# Nanobody substitutions against a Chitinophagaceae helix-turn-helix protein

The target was a helix-turn-helix protein from Chitinophagaceae, possibly a single domain of it.

Target sequence: MAKSDKQPTVKQLSDSDIDQIFSRIGKILKEKRKQMDISLDDLAYESGVSRSTLTRMLDGEDVNVRNLLKVVYSLNLSIDQVISFKK

Its site was mostly helical, combining nonpolar Met36 and Leu43, acidic Asp42 and Glu46, and Gln35, Tyr45, Tyr73 and Ser74. Loops supplied further residues, including Asp37, Ile38, Asn76 and Leu77.

Starting nanobody: QVQLVESGGGLVQAGGSLRLACIASGRTSFVSIMAWFRQAPGKEREFVAAIKLRDDSTYYGESVKGRFTISRDNAKNTVYLQMNRLKPEDTAVYFCAAKLFNSNLLPDPRRYKFWGQGTQVTVSS

Backbone model:
């Protein structure tokens, strides 16, 4: 068998990779909100996510998935539009 | 940022039909849901029908289900309400409404940010 005895290495996400993913999530949501010309108060009311949690999310901080789903749904986005492992 | 203009209202005899149109203009690409509400004198605004613009799913108030059909023109930012087998109880001002946010709370008028001025529908006996 001429193949290398190595299997392709499964790359684990680093903390830096995860930080970049959250940063992109925040940027995408921030841009969507600006395009729709909606306030943070409007988004908080419609999504049911507190204003403080929205601010953290849009700034690229780690937030729980439940809150992310509520915001993405309210903005009429799908998860694949917001979360990507490709840079 | 979104303007809505209704048309097609008028006087019709019971059993008749009318078709209302609502033309949206302005920043319409961000509208997620368009709906019809109606208000008779001395009554609260009542949900009639809604359409979600992403997938064309439709929703109806119980009093109009089976008689009214909401639809849209893909090319013209226009939503229609086909009203068949009209009854005197359908007499009202009909309002077009739109919201930017996706939502499952379609019958709540407080969730709609943009409203037309309304068109009168009168159904005589």
């Amino acid at each position: 068998m001429a193949k290398s005895d190595k299997q392709p290495t499964v790359k684990q996400l680093s903390d830096s990779d995860i930080d970049q993913i959250f940063s992109r999530i925040g940027k995408i949501l921030k841009e969507k909100r600006k395009q729709m010309d909606i306030s943070l108060d409007d988004l908080a009311y419609e999504s049911g996510v507190s204003r403080s949690t929205l601010t953290r999310m849009l700034d690229g901080e780690d937030v729980n998935v439940r809150n992310l789903l509520k915001v993405v749904y309210s903005l009429n986005l799908s998860i694949d539009q917001v979360i990507s492992f490709k840079k | 940022q979104v303007q809505l203009v209704e048309s097609g209202g008028g006087l019709v005899q019971a059993g008749g039909s009318l078709r209302l149109a609502c033309i949206a203009s302005g920043r319409t690409s961000f509208v997620s849901i368009m709906a019809w509400f109606r208000q008779a004198p001395g009554k609260e605004r009542e949900f009639v029908a809604a359409i979600k613009l992403r997938d064309d799913s439709t929703y109806y108030g119980e009093s109009v289900k089976g008689r009214f059909t909401i639809s849209r023109d893909n090319a013209k930012n226009t939503v229609y309400l086909q009203m068949n087998r009209l009854k005197p109880e359908d007499t009202a001002v009909y309002f077009c409404a739109a919201k930017l946010f996706n939502s499952n709370l379609l019958p709540d008028p407080r969730r709609y940010k943009f409203w037309g001025q309304g068109t009168q529908v009168t159904v005589s006996s």

Numbering is sequential along each chain and follows no antibody scheme. All structures and outcomes here were predicted by computation, and none was checked by experiment.

## 1. Ser103→Gly

Ser103→Gly in CDR3 scored below the starting design, which remained the running best. Both residues only grazed the target's Tyr73, so the contacts did not explain the drop.

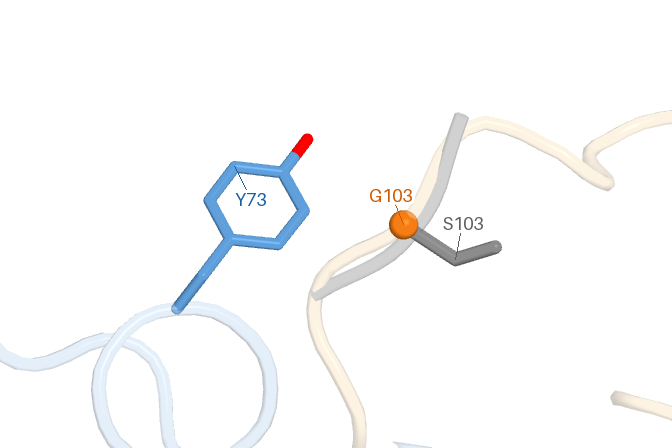
Ser103→Gly beside target Tyr73, with the old side chain gray, the new one orange and the target blue. Throughout, dashed lines are the polar contacts of just the one model drawn; the description keeps to bonds found in a majority of the models.

## 2. Ser32→Glu

With Ser32→Glu in CDR1, the nanobody was predicted to bind more weakly than the start. Serine had hydrogen-bonded to the target's Asn76, whereas the variant could not be placed reliably. A longer, negatively charged side chain may have been a poor fit there.

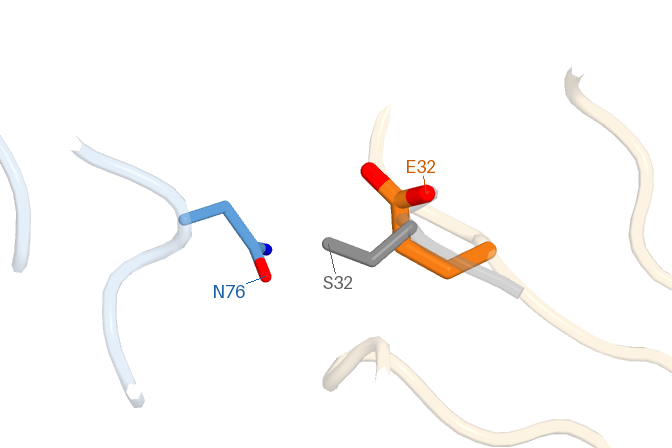
Ser32→Glu with target Asn76.

## 3. Phe101→Leu

Phe101→Leu in CDR3 scored far above the start and became the running best. Leucine kept the ring's contacts with target Ile38, Asp42, Leu43, Glu46 and Ser74, and added Leu75. The binder's Leu100 also reached target Ile38, while Arg54 in CDR2 gained hydrogen bonds to target Asn76 and the Leu77 backbone. A smaller nonpolar side chain probably let the surrounding loops settle closer.

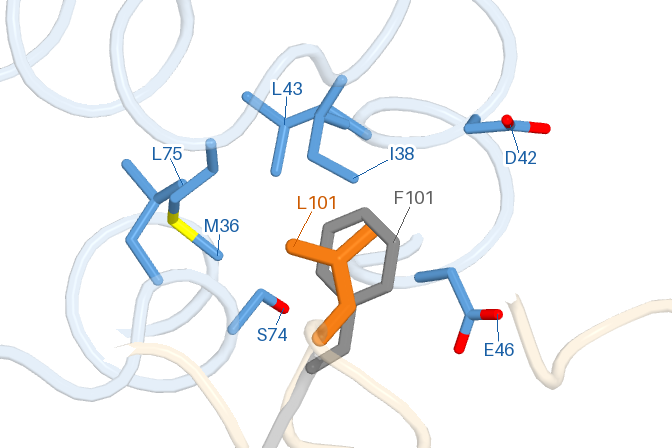
Phe101→Leu among target Ile38, Asp42, Leu43, Glu46, Ser74 and Leu75.

## 4. Ser103→Gly

Repeated on the Leu101 design, Ser103→Gly scored below the running best. Here serine had hydrogen-bonded to the target's Glu46. Glycine, lacking a hydroxyl, only brushed target Glu46 and Tyr73, and the binder's Leu105 lost its Glu46 contact. Added loop flexibility could account for the drop in both backgrounds.

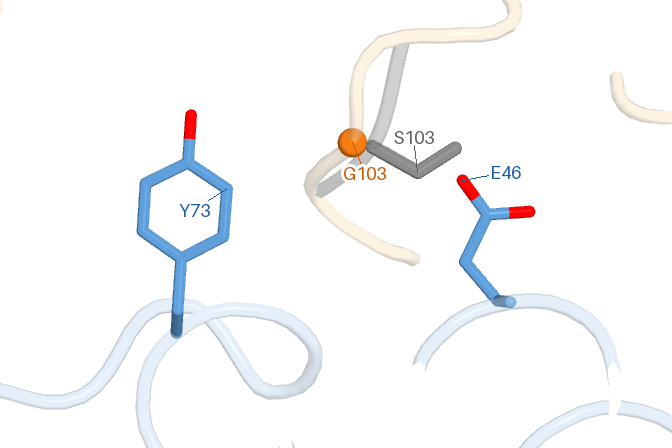
Ser103→Gly with target Glu46 and Tyr73.

## 5. Arg111→Lys

The CDR3 variant Arg111→Lys was predicted to bind far more weakly. Arginine had formed salt bridges with target Asp42 and Glu46 and lain against Tyr45. Lysine yielded no dependable model of the complex. Positive charge alone was apparently insufficient without arginine's reach and broad guanidinium group.

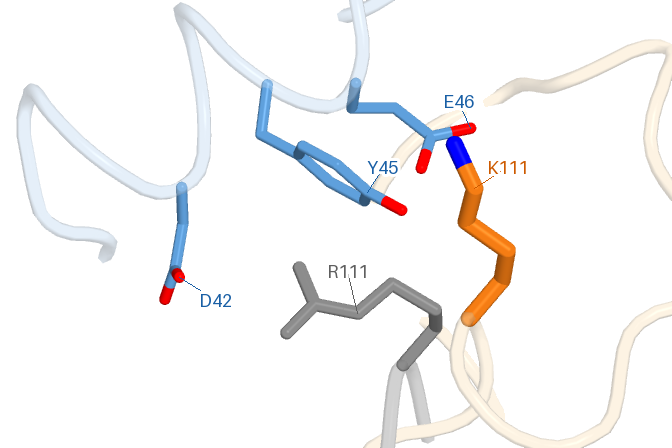
Arg111→Lys with target Asp42, Tyr45 and Glu46.

## 6. Leu105→Ile

Leu105→Ile in CDR3 scored about level with the running best and was not kept. Either isomer rested against target Tyr45 and Glu46, suggesting some tolerance for shape. New packing between the binder's Ser103 and target Glu46 brought no clear benefit.

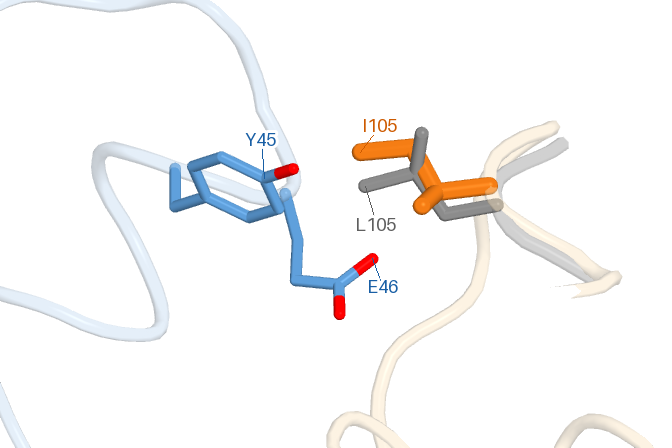
Leu105→Ile beside target Tyr45 and Glu46.

## 7. Asn102→Lys

Asn102→Lys in CDR3 scored far below the running best. Lysine preserved the packing against target Tyr73 and Ser74 and the main-chain hydrogen bond with Ser74, but lost asparagine's bond to the Tyr73 backbone. The binder's Arg54 also let go of target Asn76, and its Leu100 left target Met36 and Ile38. The short amide may have helped position the wider interface.

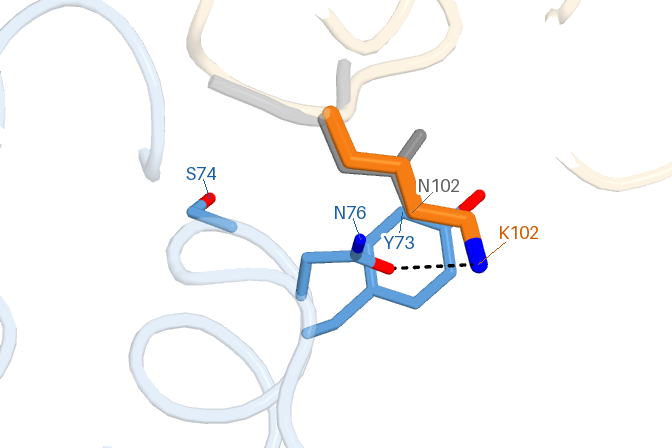
Asn102→Lys with target Tyr73, Ser74 and Asn76.

## 8. Leu100→Arg

Predicted binding was much weaker with Leu100→Arg in CDR3. Leucine had touched target Met36 and Ile38; arginine kept only Met36, adding a hydrogen bond to its backbone. Despite some new packing nearby, the binder's Leu101 lost target Leu75, and its Lys113 lost a bond to the target's Asp37 backbone. A long, charged residue seemed ill suited to this nonpolar patch.

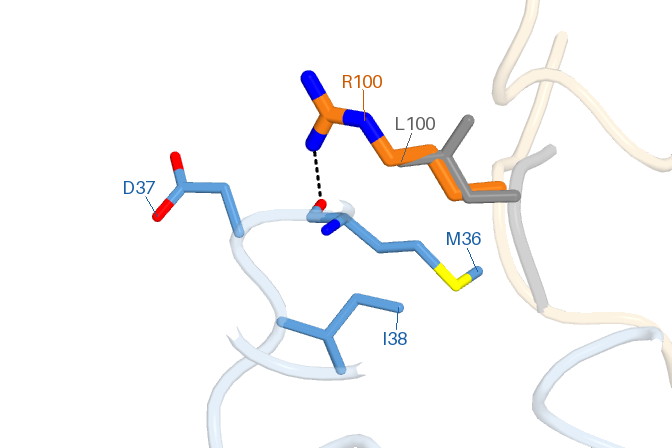
Leu100→Arg with target Met36, Asp37 and Ile38.

## 9. Ser32→His

The Ser32→His variant scored far below the running best. Serine now scarcely reached the target's Asn76, whereas histidine packed against it and formed a hydrogen bond. However, the binder's Arg54 lost its bond to the target's Leu77 backbone, and its Leu101 lost target Leu75. As with glutamate, extra bulk may have disturbed the fit.

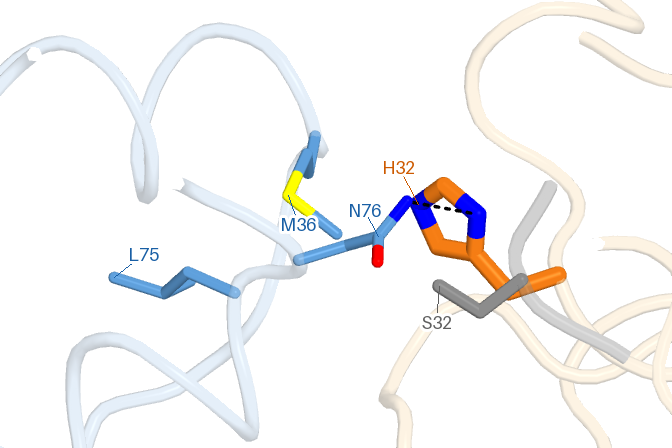
Ser32→His near target Met36, Leu75 and Asn76.

## 10. Leu101→Val

Leu101→Val was predicted to bind more weakly. Valine retained target Ile38, Glu46 and Ser74 but gave up Asp42, Leu43 and Leu75, and the binder's Leu100 slipped off target Ile38. Valine was probably too small to fill the space.

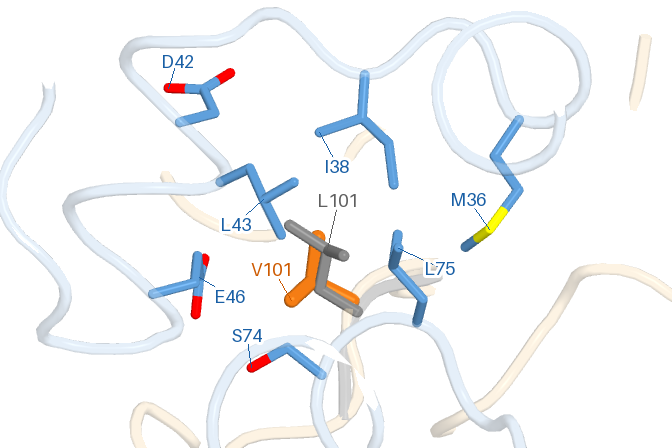
Leu101→Val among target Ile38, Asp42, Leu43, Glu46, Ser74 and Leu75.

## 11. Phe30→Leu

Phe30→Leu in CDR1 was predicted to bind more tightly, and joined Leu101 in the running best. Both side chains lay against target Gln35 and Met36, so the gain may have come from adjustments elsewhere. The binder's Ser32 and Asn102 regained contact with target Asn76, its Leu101 traded target Leu75 for Met36, and its Leu100 lost target Ile38.

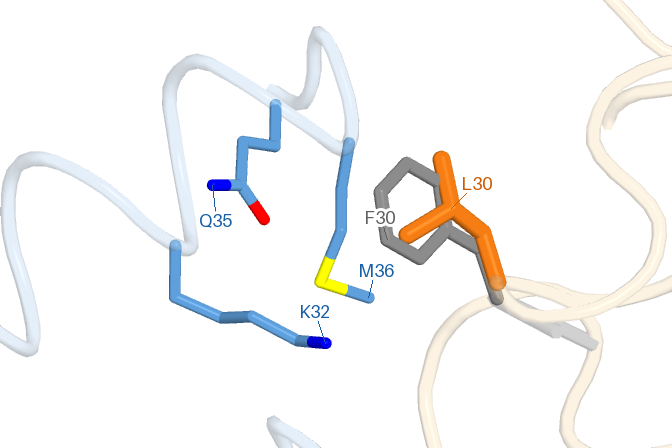
Phe30→Leu beside target Lys32, Gln35 and Met36.

## 12. Arg111→His

Arg111→His scored far below the new running best. Histidine still met target Tyr45 and hydrogen-bonded to Glu46, but the salt bridges to Asp42 and Glu46 disappeared. Shorter and mostly neutral, it presumably could not span these acids. A new bond from the binder's Lys52 to target Tyr73 did not compensate.

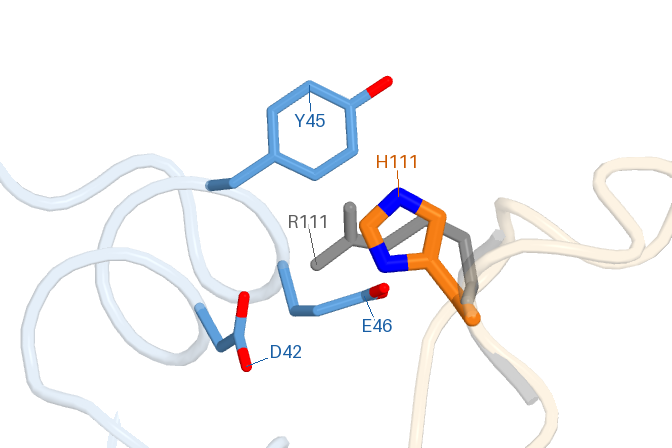
Arg111→His with target Asp42, Tyr45 and Glu46.

## 13. Lys99→Arg

With Lys99→Arg in CDR3, the design was predicted to bind far more weakly. The salt bridge to target Glu46 survived, and the binder's Lys52 and Asn104 gained hydrogen bonds to target Tyr73. Yet its Ser32 and Arg54 lost their bonds to target Asn76, and its Leu105 left target Tyr45. Accommodating the larger group may have displaced these residues.

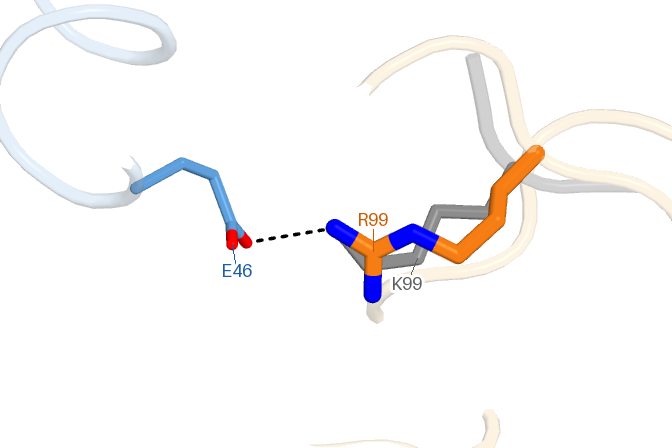
Lys99→Arg with target Glu46.

## 14. Leu101→His

Leu101→His scored far below the running best. Leucine had nestled among target Met36, Ile38, Asp42, Leu43, Glu46 and Ser74, while the histidine variant's placement was uncertain. A polar ring was probably unsuited to this partly hydrophobic pocket.

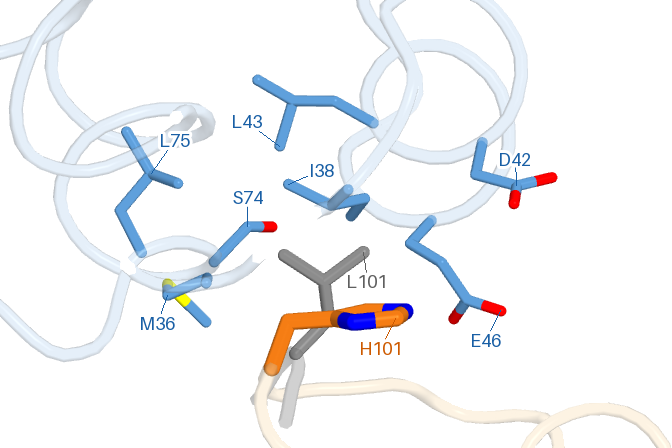
Leu101→His among target Met36, Ile38, Asp42, Leu43, Glu46 and Ser74.

## 15. Leu101→Ile

Leu101→Ile scored above the running best and was carried forward with Leu30. Isoleucine kept target Ile38, Asp42, Glu46 and Ser74 but not Met36 or Leu43. The binder's Lys113 gained packing against target Asp37, while its Ser32 and Asn102 lost contacts with target Asn76. These changes did not readily explain the gain, though isoleucine's branching near the backbone might have steadied the loop while offering more bulk than valine.

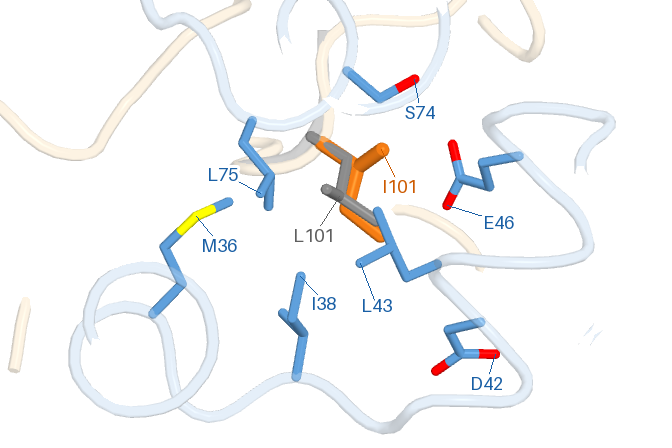
Leu101→Ile among target Met36, Ile38, Asp42, Leu43, Glu46 and Ser74.

## 16. Ile101→Lys

The Ile101→Lys variant was predicted to bind much more weakly. Isoleucine had fitted against target Ile38, Asp42, Glu46 and Ser74, but no trustworthy arrangement emerged for lysine. Even with acids nearby, burying a charge here was likely costly.

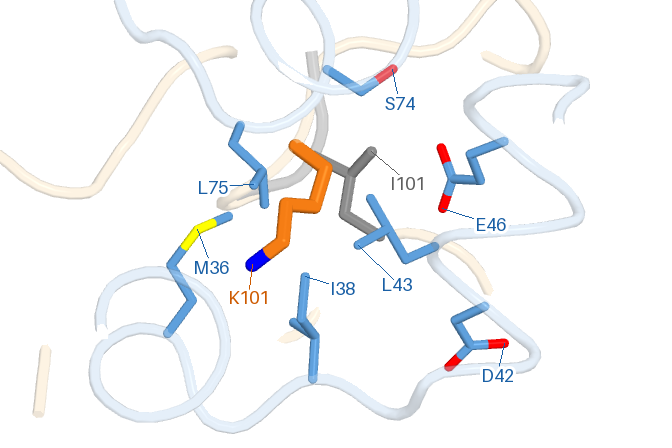
Ile101→Lys laid onto the earlier design's pose, with target Ile38, Asp42, Leu43, Glu46 and Ser74.

## 17. Leu100→Ser

Leu100→Ser scored below the running best. Serine, like leucine, touched target Met36, while the binder's Lys113 exchanged packing against target Asp37 for a hydrogen bond to the Met36 backbone. A small polar side chain probably covered the methionine less well.

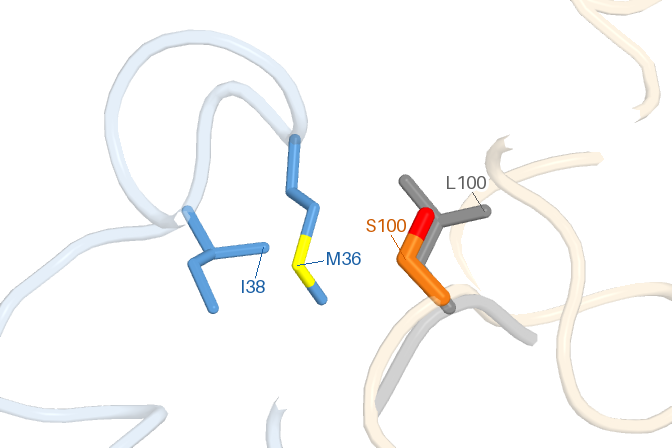
Leu100→Ser with target Met36 and Ile38.

## The resulting design

The overall best carried Phe30→Leu and Phe101→Ile, the latter reached through leucine. It scored far above the start, and its interface was predicted with confidence.

Final sequence: QVQLVESGGGLVQAGGSLRLACIASGRTSLVSIMAWFRQAPGKEREFVAAIKLRDDSTYYGESVKGRFTISRDNAKNTVYLQMNRLKPEDTAVYFCAAKLINSNLLPDPRRYKFWGQGTQVTVSS

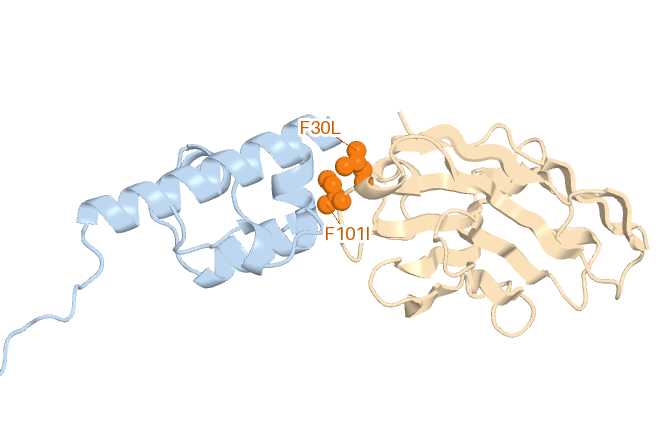
The whole final complex, with the target pale blue, the binder pale orange and side chains that differ from the start as orange spheres.

## What this target wants from a binder

The predictions favored an interface carried by CDR3, with a medium-sized aliphatic residue at binder position 101. Isoleucine did best, followed by leucine. Leucine was also preferred at binder positions 30 and 100, against target Met36, while position 105 accepted leucine or isoleucine.

Around this core, the models favored the binder's Arg111 across target Asp42 and Glu46, its Lys99 and Ser103 at target Glu46, and its Asn102 against the target's Tyr73–Ser74 backbone. Small serine was preferred at binder position 32. The binder's Arg54 and Lys113 engaged the target's loops but were never varied.

The predictions argued against rings, lysine or undersized valine at binder position 101, polar replacements at 100, larger residues at 32 and glycine at 103. Adding positive charge at 100, 101 or 102 was strongly disfavored despite the site's acids, as was swapping lysine and arginine at 99 or 111.